# Interface replacements in a minibinder against a lipoyl-binding domain

The target was a lipoyl-binding domain-containing protein from Betaproteobacteria.

Target sequence: MAHFVASPAAHAGEEESEGGKLTAAMPGKVNAVLAKAGETVSKDAPLMVMEAMKMKHAINAPGDGTSSEIFYGVGDQVQEGAPLLTFEAAAV

Starting binder sequence: GREDEELRRRLRRLQRLVDNFDPDGDPDPDGLAEAQMIISALQDFFSAVRRNPGVSDEIRERYRAVRRKAFAKIEAAAERAARRAA

The two are predicted to dock like this:
């Protein structure tokens, strides 16, 4: 049952900052997946390493929070705009 | 704070990083580290724009121009480094 729960965050007036999908800014290949679903991380913690233009770069946590769903694994080729993982920001 | 103003500030800083990057410079690890830093900054900016769908078209167009310039420079630097390693 791949039930994607529509979050209660659909209420009007709710802020959408810090959370949501982290997406690829450029085409590349996944070099490493450092985040685990459900794991709490600190701001700027590396969640995934990508390779683009023959150079590695990290996809970092935009704030304190939890990565909840990871869409790609090591060796996968991704396109610009591809959703890499879902991140849920912690309340400050 | 207004997110457009902050994004404009970040974009100006990113543009300076790209403009100052010399793809013909020393290809040692420090030079490639600068390219990696620029790539990470491009990724971070892209993610910020995606989280803020109300950002102006001006910012989007400037980002794309900065990214094109960065890619051209970084590809040249990476190719030079690969030739020296061969």
């Amino acid at each position: 049952m791949a039930h994607f729960v529509a979050s209660p965050a659909a209420h009007a007036g709710e802020e959408e900052s810090e959370g949501g999908k982290l997406t690829a800014a450029m085409p590349g290949k996944v070099n490493a997946v450092l985040a685990k679903a459900g794991e709490t991380v600190s701001k700027d913690a590396p969640l995934m390493v990508m390779e683009a233009m023959k150079m590695k770069h990290a996809i970092n946590a935009p704030g304190d929070g939890t990565s909840s769903e990871i869409f790609y694994g090591v060796g996968d080729q991704v396109q610009e705009g591809a959703p890499l993982l879902t991140f849920e920001a912690a309340a400050v | 704070g207004r997110e457009d103003e902050e994004l404009r500030r970040r974009l100006r800083r990113l543009q300076r990083l790209v403009d100052n990057f010399d793809p013909d410079g020393d290809p040692d690890p420090d030079g490639l580290a600068e390219a990696q830093m620029i790539i990470s900054a491009l990724q971070d900016f892209f993610s910020a724009v995606r989280r803020n769908p109300g950002v102006s078209d001006e910012i989007r167009e400037r980002y794309r121009a900065v990214r094109r310039k960065a890619f051209a420079k970084i590809e040249a630097a990476a190719e030079r480094a690969a030739r020296r390693a061969a």

All structures and binding outcomes here were predicted by computation rather than measured.

## F46Q/R50D

F46Q/R50D, in binder helix 2, was predicted to boost binding greatly. F46 had rested against target T23, A24 and A25, while R50 only grazed the surface. Both new residues hydrogen-bonded to T23, and D50 also engaged its backbone and target L22, suggesting that this strand suited polar partners. The variant became the parent sequence.

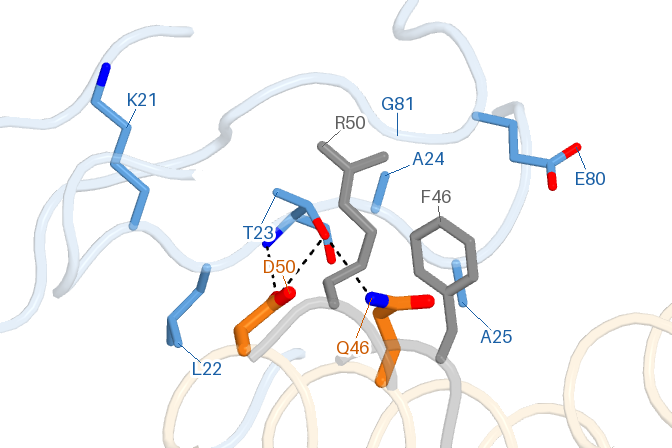
F46Q/R50D, with old side chains gray, new ones orange, and target residues including L22, T23 and A25 blue. Only one of the repeated predictions is pictured each time, with dashes for its possible hydrogen bonds; the text counts only contacts that most of the models share.

## S40K/I74V

S40K/I74V, in helices 2 and 3, left predicted binding about level and was not kept. Position 40 traded a marginal contact with target H57 for another with N60, and the smaller V74 still reached target M53.

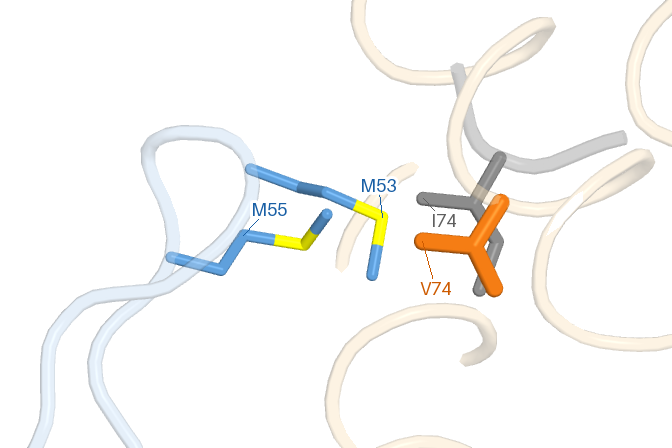
I74V beside target M53 and M55.

## L42F/I74A

L42F/I74A was predicted to diminish binding sharply and was dropped. In helix 2, L42 had leaned on target M26, whereas F42 merely brushed A25. A74 still met target M53, but with less hydrophobic surface to offer. Either replacement may have loosened the packing.

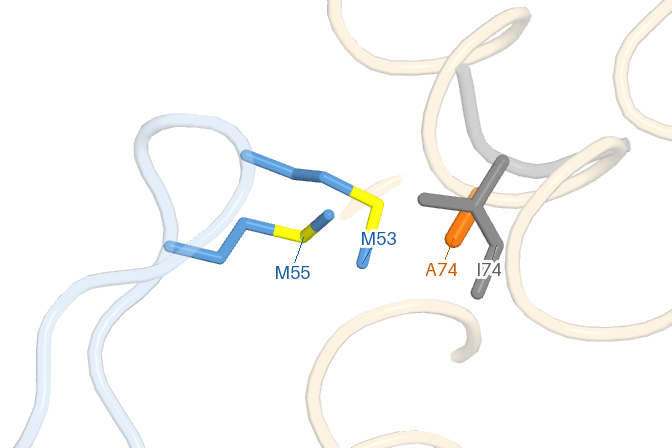
I74A beside target M53 and M55.

## I39M/R51L

Predicted binding was boosted by I39M/R51L in helix 2, giving a new parent sequence. The flexible M39 kept isoleucine's contacts with target M26, M55 and H57 and added A52. L51 gave up arginine's hydrogen bond to the target P62 backbone but nestled among G20, L22, P62 and F87. Fuller nonpolar packing at either site could explain the gain.

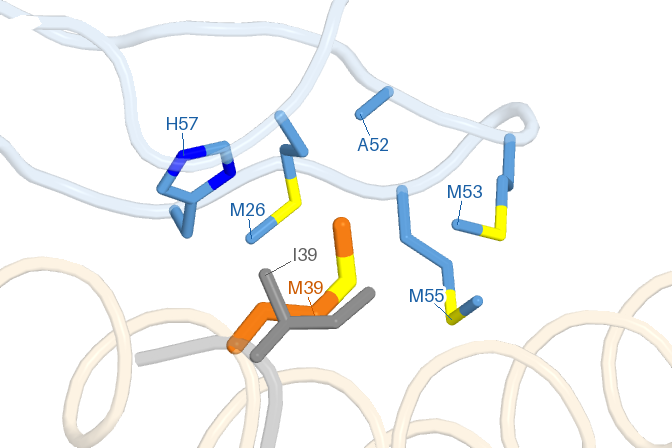
I39M among target M26, A52, M55 and H57.

## L51I/I74Q

L51I/I74Q diminished predicted binding and was set aside. Isoleucine, which branches closer to the backbone than leucine, retained target P62 but lost G20, L22 and F87, so shape probably mattered. Q74 also placed a polar amide against target M53.

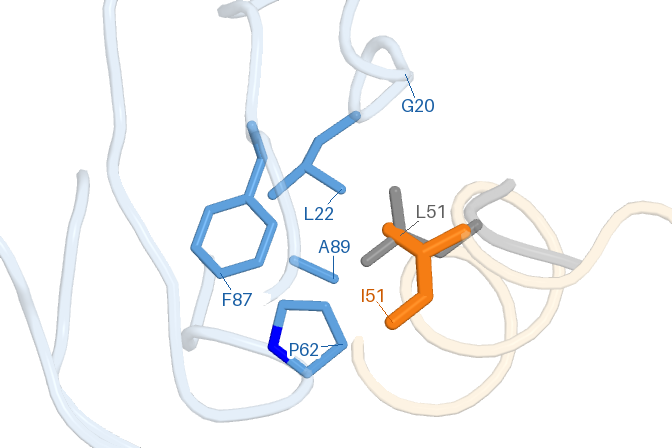
L51I near target G20, L22, P62 and F87.

## Q43L/Q46L/F71Y

With Q43L/Q46L/F71Y, binding was predicted to diminish greatly, so the parent sequence stayed. In helix 2, Q43 had hydrogen-bonded to the backbone of target T23 and A25, and Q46 to T23. The leucines kept some packing but could not form these bonds, a likely cost. Y71, in helix 3, preserved contact with target M26 and M53.

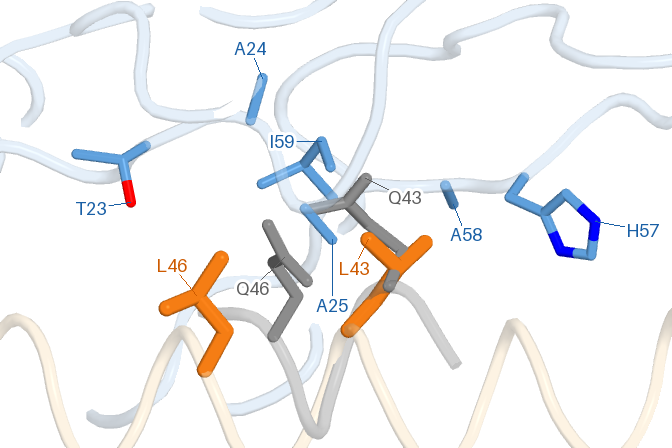
Q43L/Q46L facing target T23, A25, H57 and I59.

## Q46W/S47M/P53R

Q46W/S47M/P53R was predicted to diminish binding and was not retained. W46 added hydrogen bonds to the backbone of target T23 and A24, M47 exchanged target P62 for I59, and loop residue R53 scarcely reached the target. Meanwhile, binder D50 lost target L22 and the T23 backbone, and binder M39 shifted from target M26 to M53. These disturbances may have outweighed the additions.

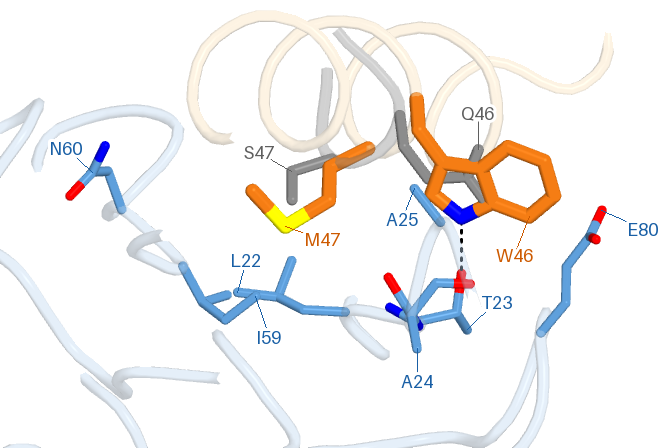
Q46W/S47M near target L22, T23, A24 and I59.

## Q46M/L51K/R67Y

Q46M/L51K/R67Y greatly diminished predicted binding and was discarded. The binder could not be placed reliably, leaving its new contacts unknown. The replacements removed side chains that had hydrogen-bonded to target T23, covered the patch around target F87 and, from helix 3, formed a salt bridge with target E80.

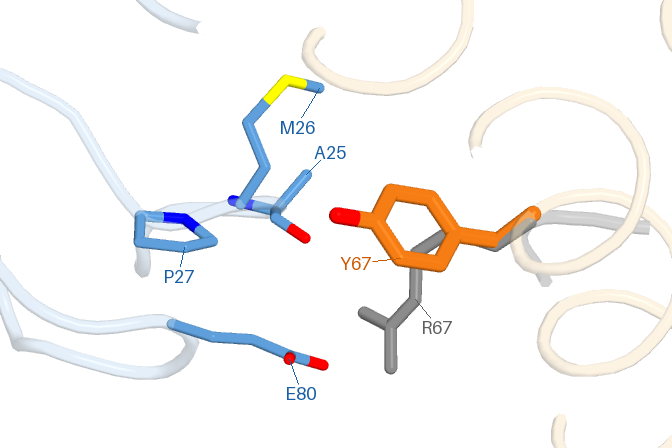
R67Y near target A25 and E80, with the variant overlaid on the earlier design's pose.

## E3M/Q36R/L51Q

E3M/Q36R/L51Q was predicted to diminish binding severely and went no further. The binder sat differently, with R36 in helix 2 engaging target L34 and E39, whereas Q36 had touched target M55. Q51 had no lasting contact, and position 3 in helix 1 still had none. Losing the leucine anchor may have encouraged the move.

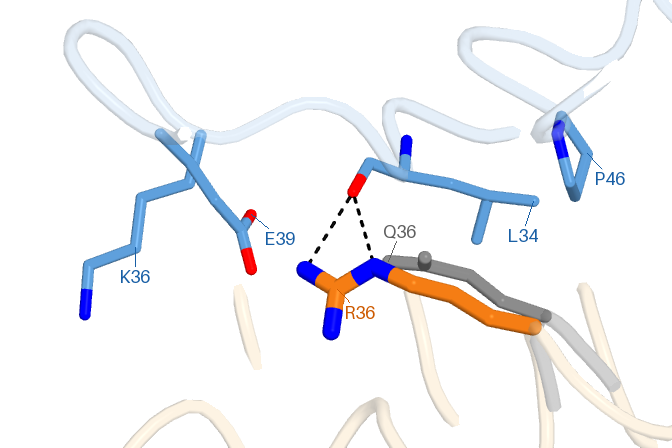
Q36R near target L34 and E39, with the old binder overlaid on the new pose.

## Q36L/S40H

Predicted binding held steady with Q36L/S40H, which was not adopted. Position 36 moved from target M55 to H57. H40 lay against target H57 and A58, which serine had only skimmed, and hydrogen-bonded to the A58 backbone. Binder D44 lost its hydrogen bond to target N60, perhaps offsetting this.

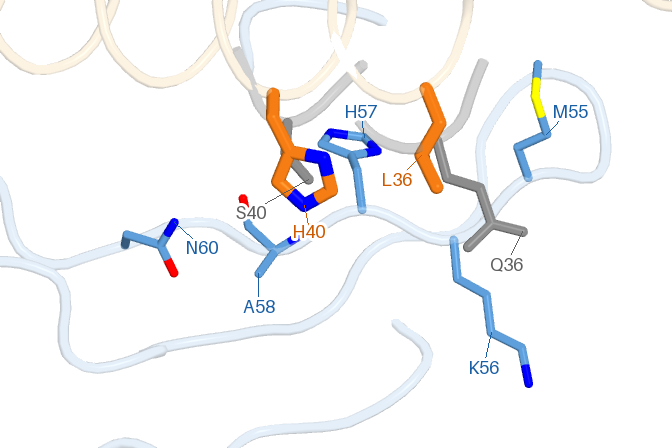
Q36L/S40H alongside target M55, H57, A58 and N60.

## Q43T/F71Q

Q43T/F71Q was predicted to diminish binding, leaving the parent sequence in place. The shorter T43 hydrogen-bonded to target H57 instead of the T23 and A25 backbone. Q71 picked up the A25 backbone but lost target M53. The new bonds apparently did not compensate for the lost contacts.

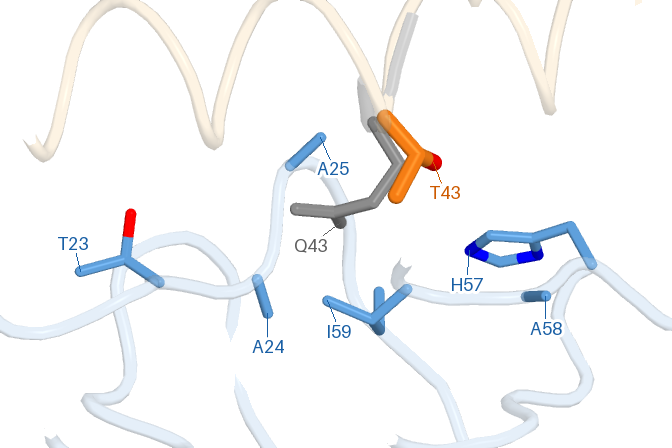
Q43T near target T23, A25, H57 and I59.

## S40H/R67K/A82E

S40H/R67K/A82E was predicted to boost binding and became the parent sequence. H40 again bonded to the target A58 backbone. K67 kept the salt bridge with target E80 and added a hydrogen bond to the A25 backbone. Farther along helix 3, E82 paired with target K54, where alanine had made no stable contact. Since S40H had brought no gain alongside Q36L, the helix 3 replacements may have contributed, though none was isolated.

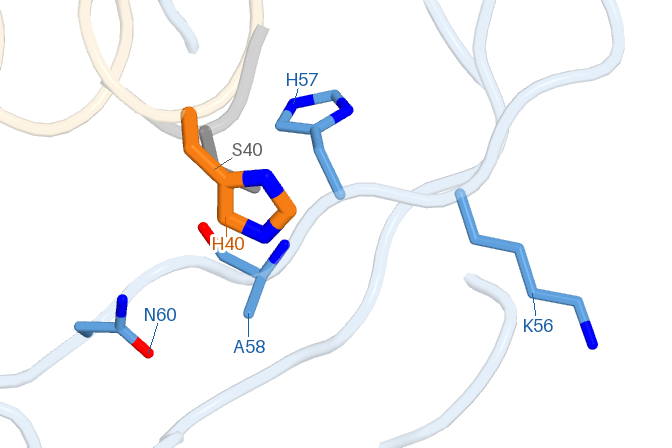
S40H beside target H57, A58 and N60.

## G54A/A77F

G54A/A77F made little difference to predicted binding and was not kept. Neither loop position 54 nor helix 3 position 77 engaged the target consistently, before or after.

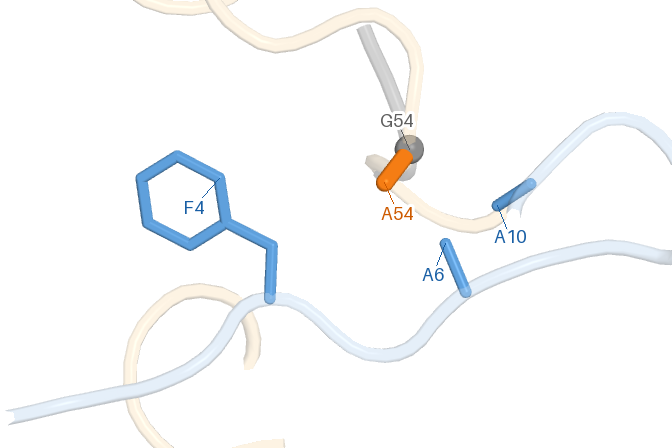
G54A with target F4, A6 and A10, the old binder overlaid on the new pose.

## Q36L/S47N

Binding was predicted to stay much the same with Q36L/S47N, so the parent sequence stood. L36 traded glutamine's hydrogen bond to the target K56 backbone for contact with M55. N47 sat more firmly than serine against target L22 and P62 and bonded to the N60 backbone. Binder Q43, Q46 and D50 each lost some packing, possibly cancelling any benefit.

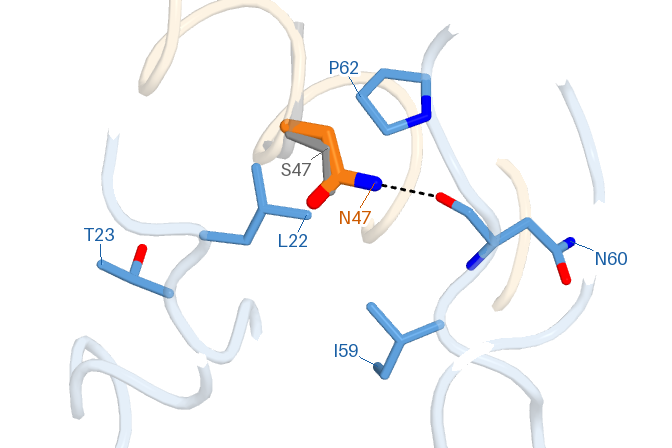
S47N near target L22, N60 and P62.

## L11V/Q36L/I74L

L11V/Q36L/I74L was roughly neutral for predicted binding and was not carried forward. Position 11 in helix 1 stayed out of the interface, L36 again swapped target K56 for M55, and L74 met target M53 as isoleucine had.

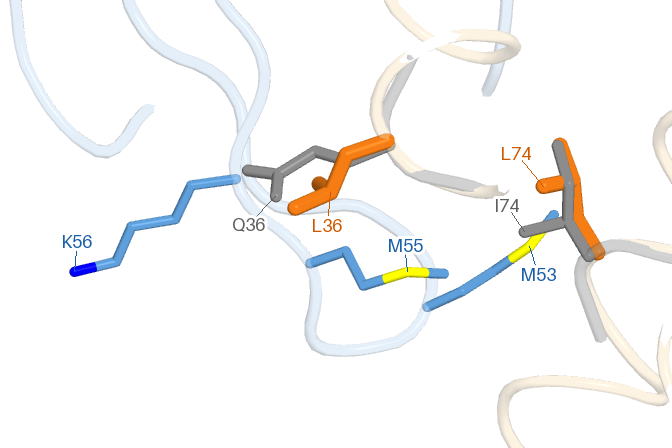
Q36L/I74L around target M53, M55 and K56.

## M39F/H40Y/I74K

M39F/H40Y/I74K was predicted to diminish binding greatly and was dropped. The rigid F39 lost target A52 and H57, Y40 hydrogen-bonded to target N60 instead of the A58 backbone, and K74 brought a charge beside target M53 and M55. Any of these could have been costly.

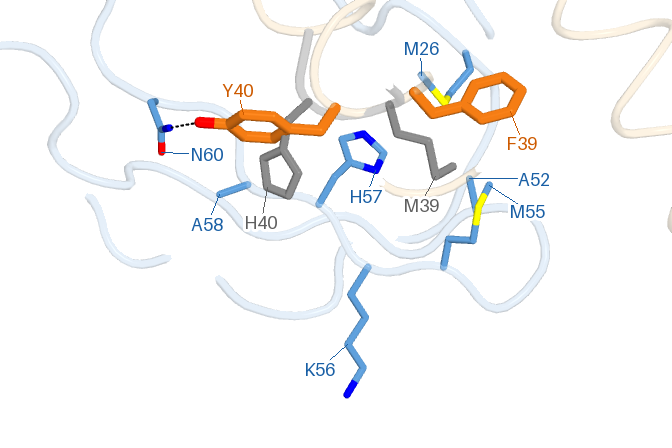
M39F/H40Y facing target A52, H57, A58 and N60.

## L32M/A35M/M39Y

Predicted binding diminished with L32M/A35M/M39Y in helix 2, and the parent sequence remained. Positions 32 and 35 still touched target M55, and Y39 kept methionine's partners. Binder Q46 lost target A24 and binder F71 lost target M53, but each loss had also occurred in a neutral variant, so the contacts offered no clear explanation.

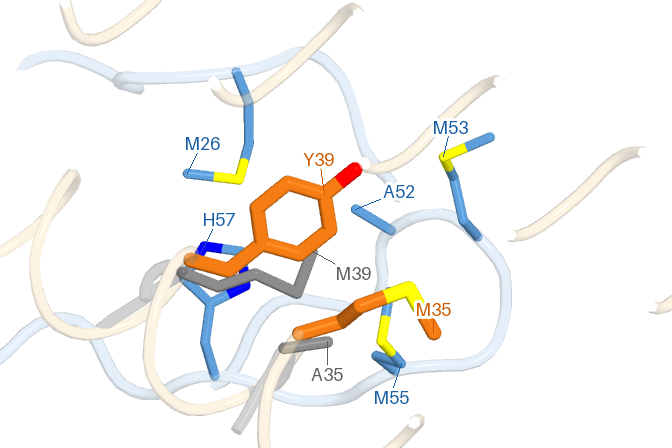
A35M/M39Y near target M26, A52, M55 and H57.

## Q46R/F71Y

Q46R/F71Y was predicted to diminish binding and was not adopted. R46 kept the hydrogen bond to target T23 and added another to the A24 backbone, while Y71 exchanged target E80 for P27. The contacts did not readily explain the decline.

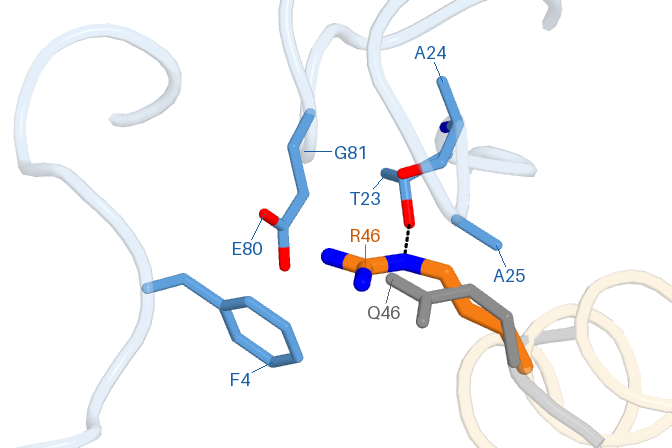
Q46R near target T23, A24, A25 and E80.

## The final design and what the predictions favor

The best design carried I39M/S40H/F46Q/R50D/R51L/R67K/A82E. Together, these replacements were predicted to boost binding greatly over the start, with a confidently modelled interface.

Final binder sequence: GREDEELRRRLRRLQRLVDNFDPDGDPDPDGLAEAQMIMHALQDFQSAVDLNPGVSDEIRERYRAVKRKAFAKIEAAAERAERRAA

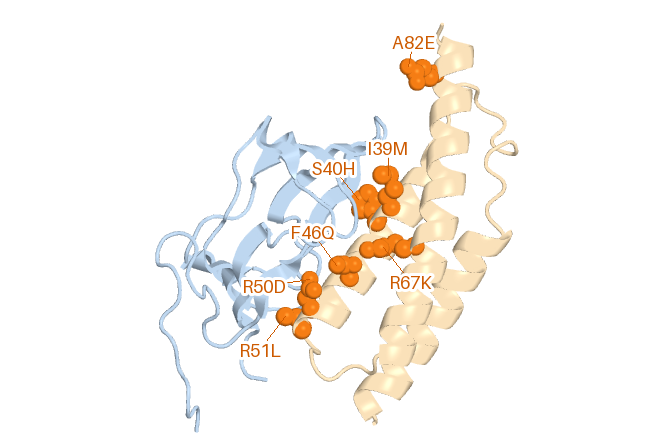
The final complex, with the target pale blue, the binder pale orange and side chains that differ from the start as orange spheres.

Binder helices 2 and 3 carried the interface, though preferences at single positions remain inferences because replacements came in groups. Opposite target T23 to A25, the predictions favor the hydrogen-bonding side chains Q43, Q46 and D50. Around target M26, M53 and M55, they favor a nonpolar cluster of binder L32, A35, flexible M39, L42, aromatic F71 and I74, where valine or leucine was also tolerated. Binder L51 suits the hydrophobic patch of target L22, P62 and F87.

The predictions also favor complementary charges, with binder K67 facing target E80 and binder E82 facing target K54, accompanied by binder H40 at the target A58 backbone.

They disfavor variants with aromatic rings at binder positions 39 or 42, alanine or polar residues at 74, or departures from Q43, Q46 and L51. Extra contacts alone did not ensure better predicted binding, particularly when established ones were lost.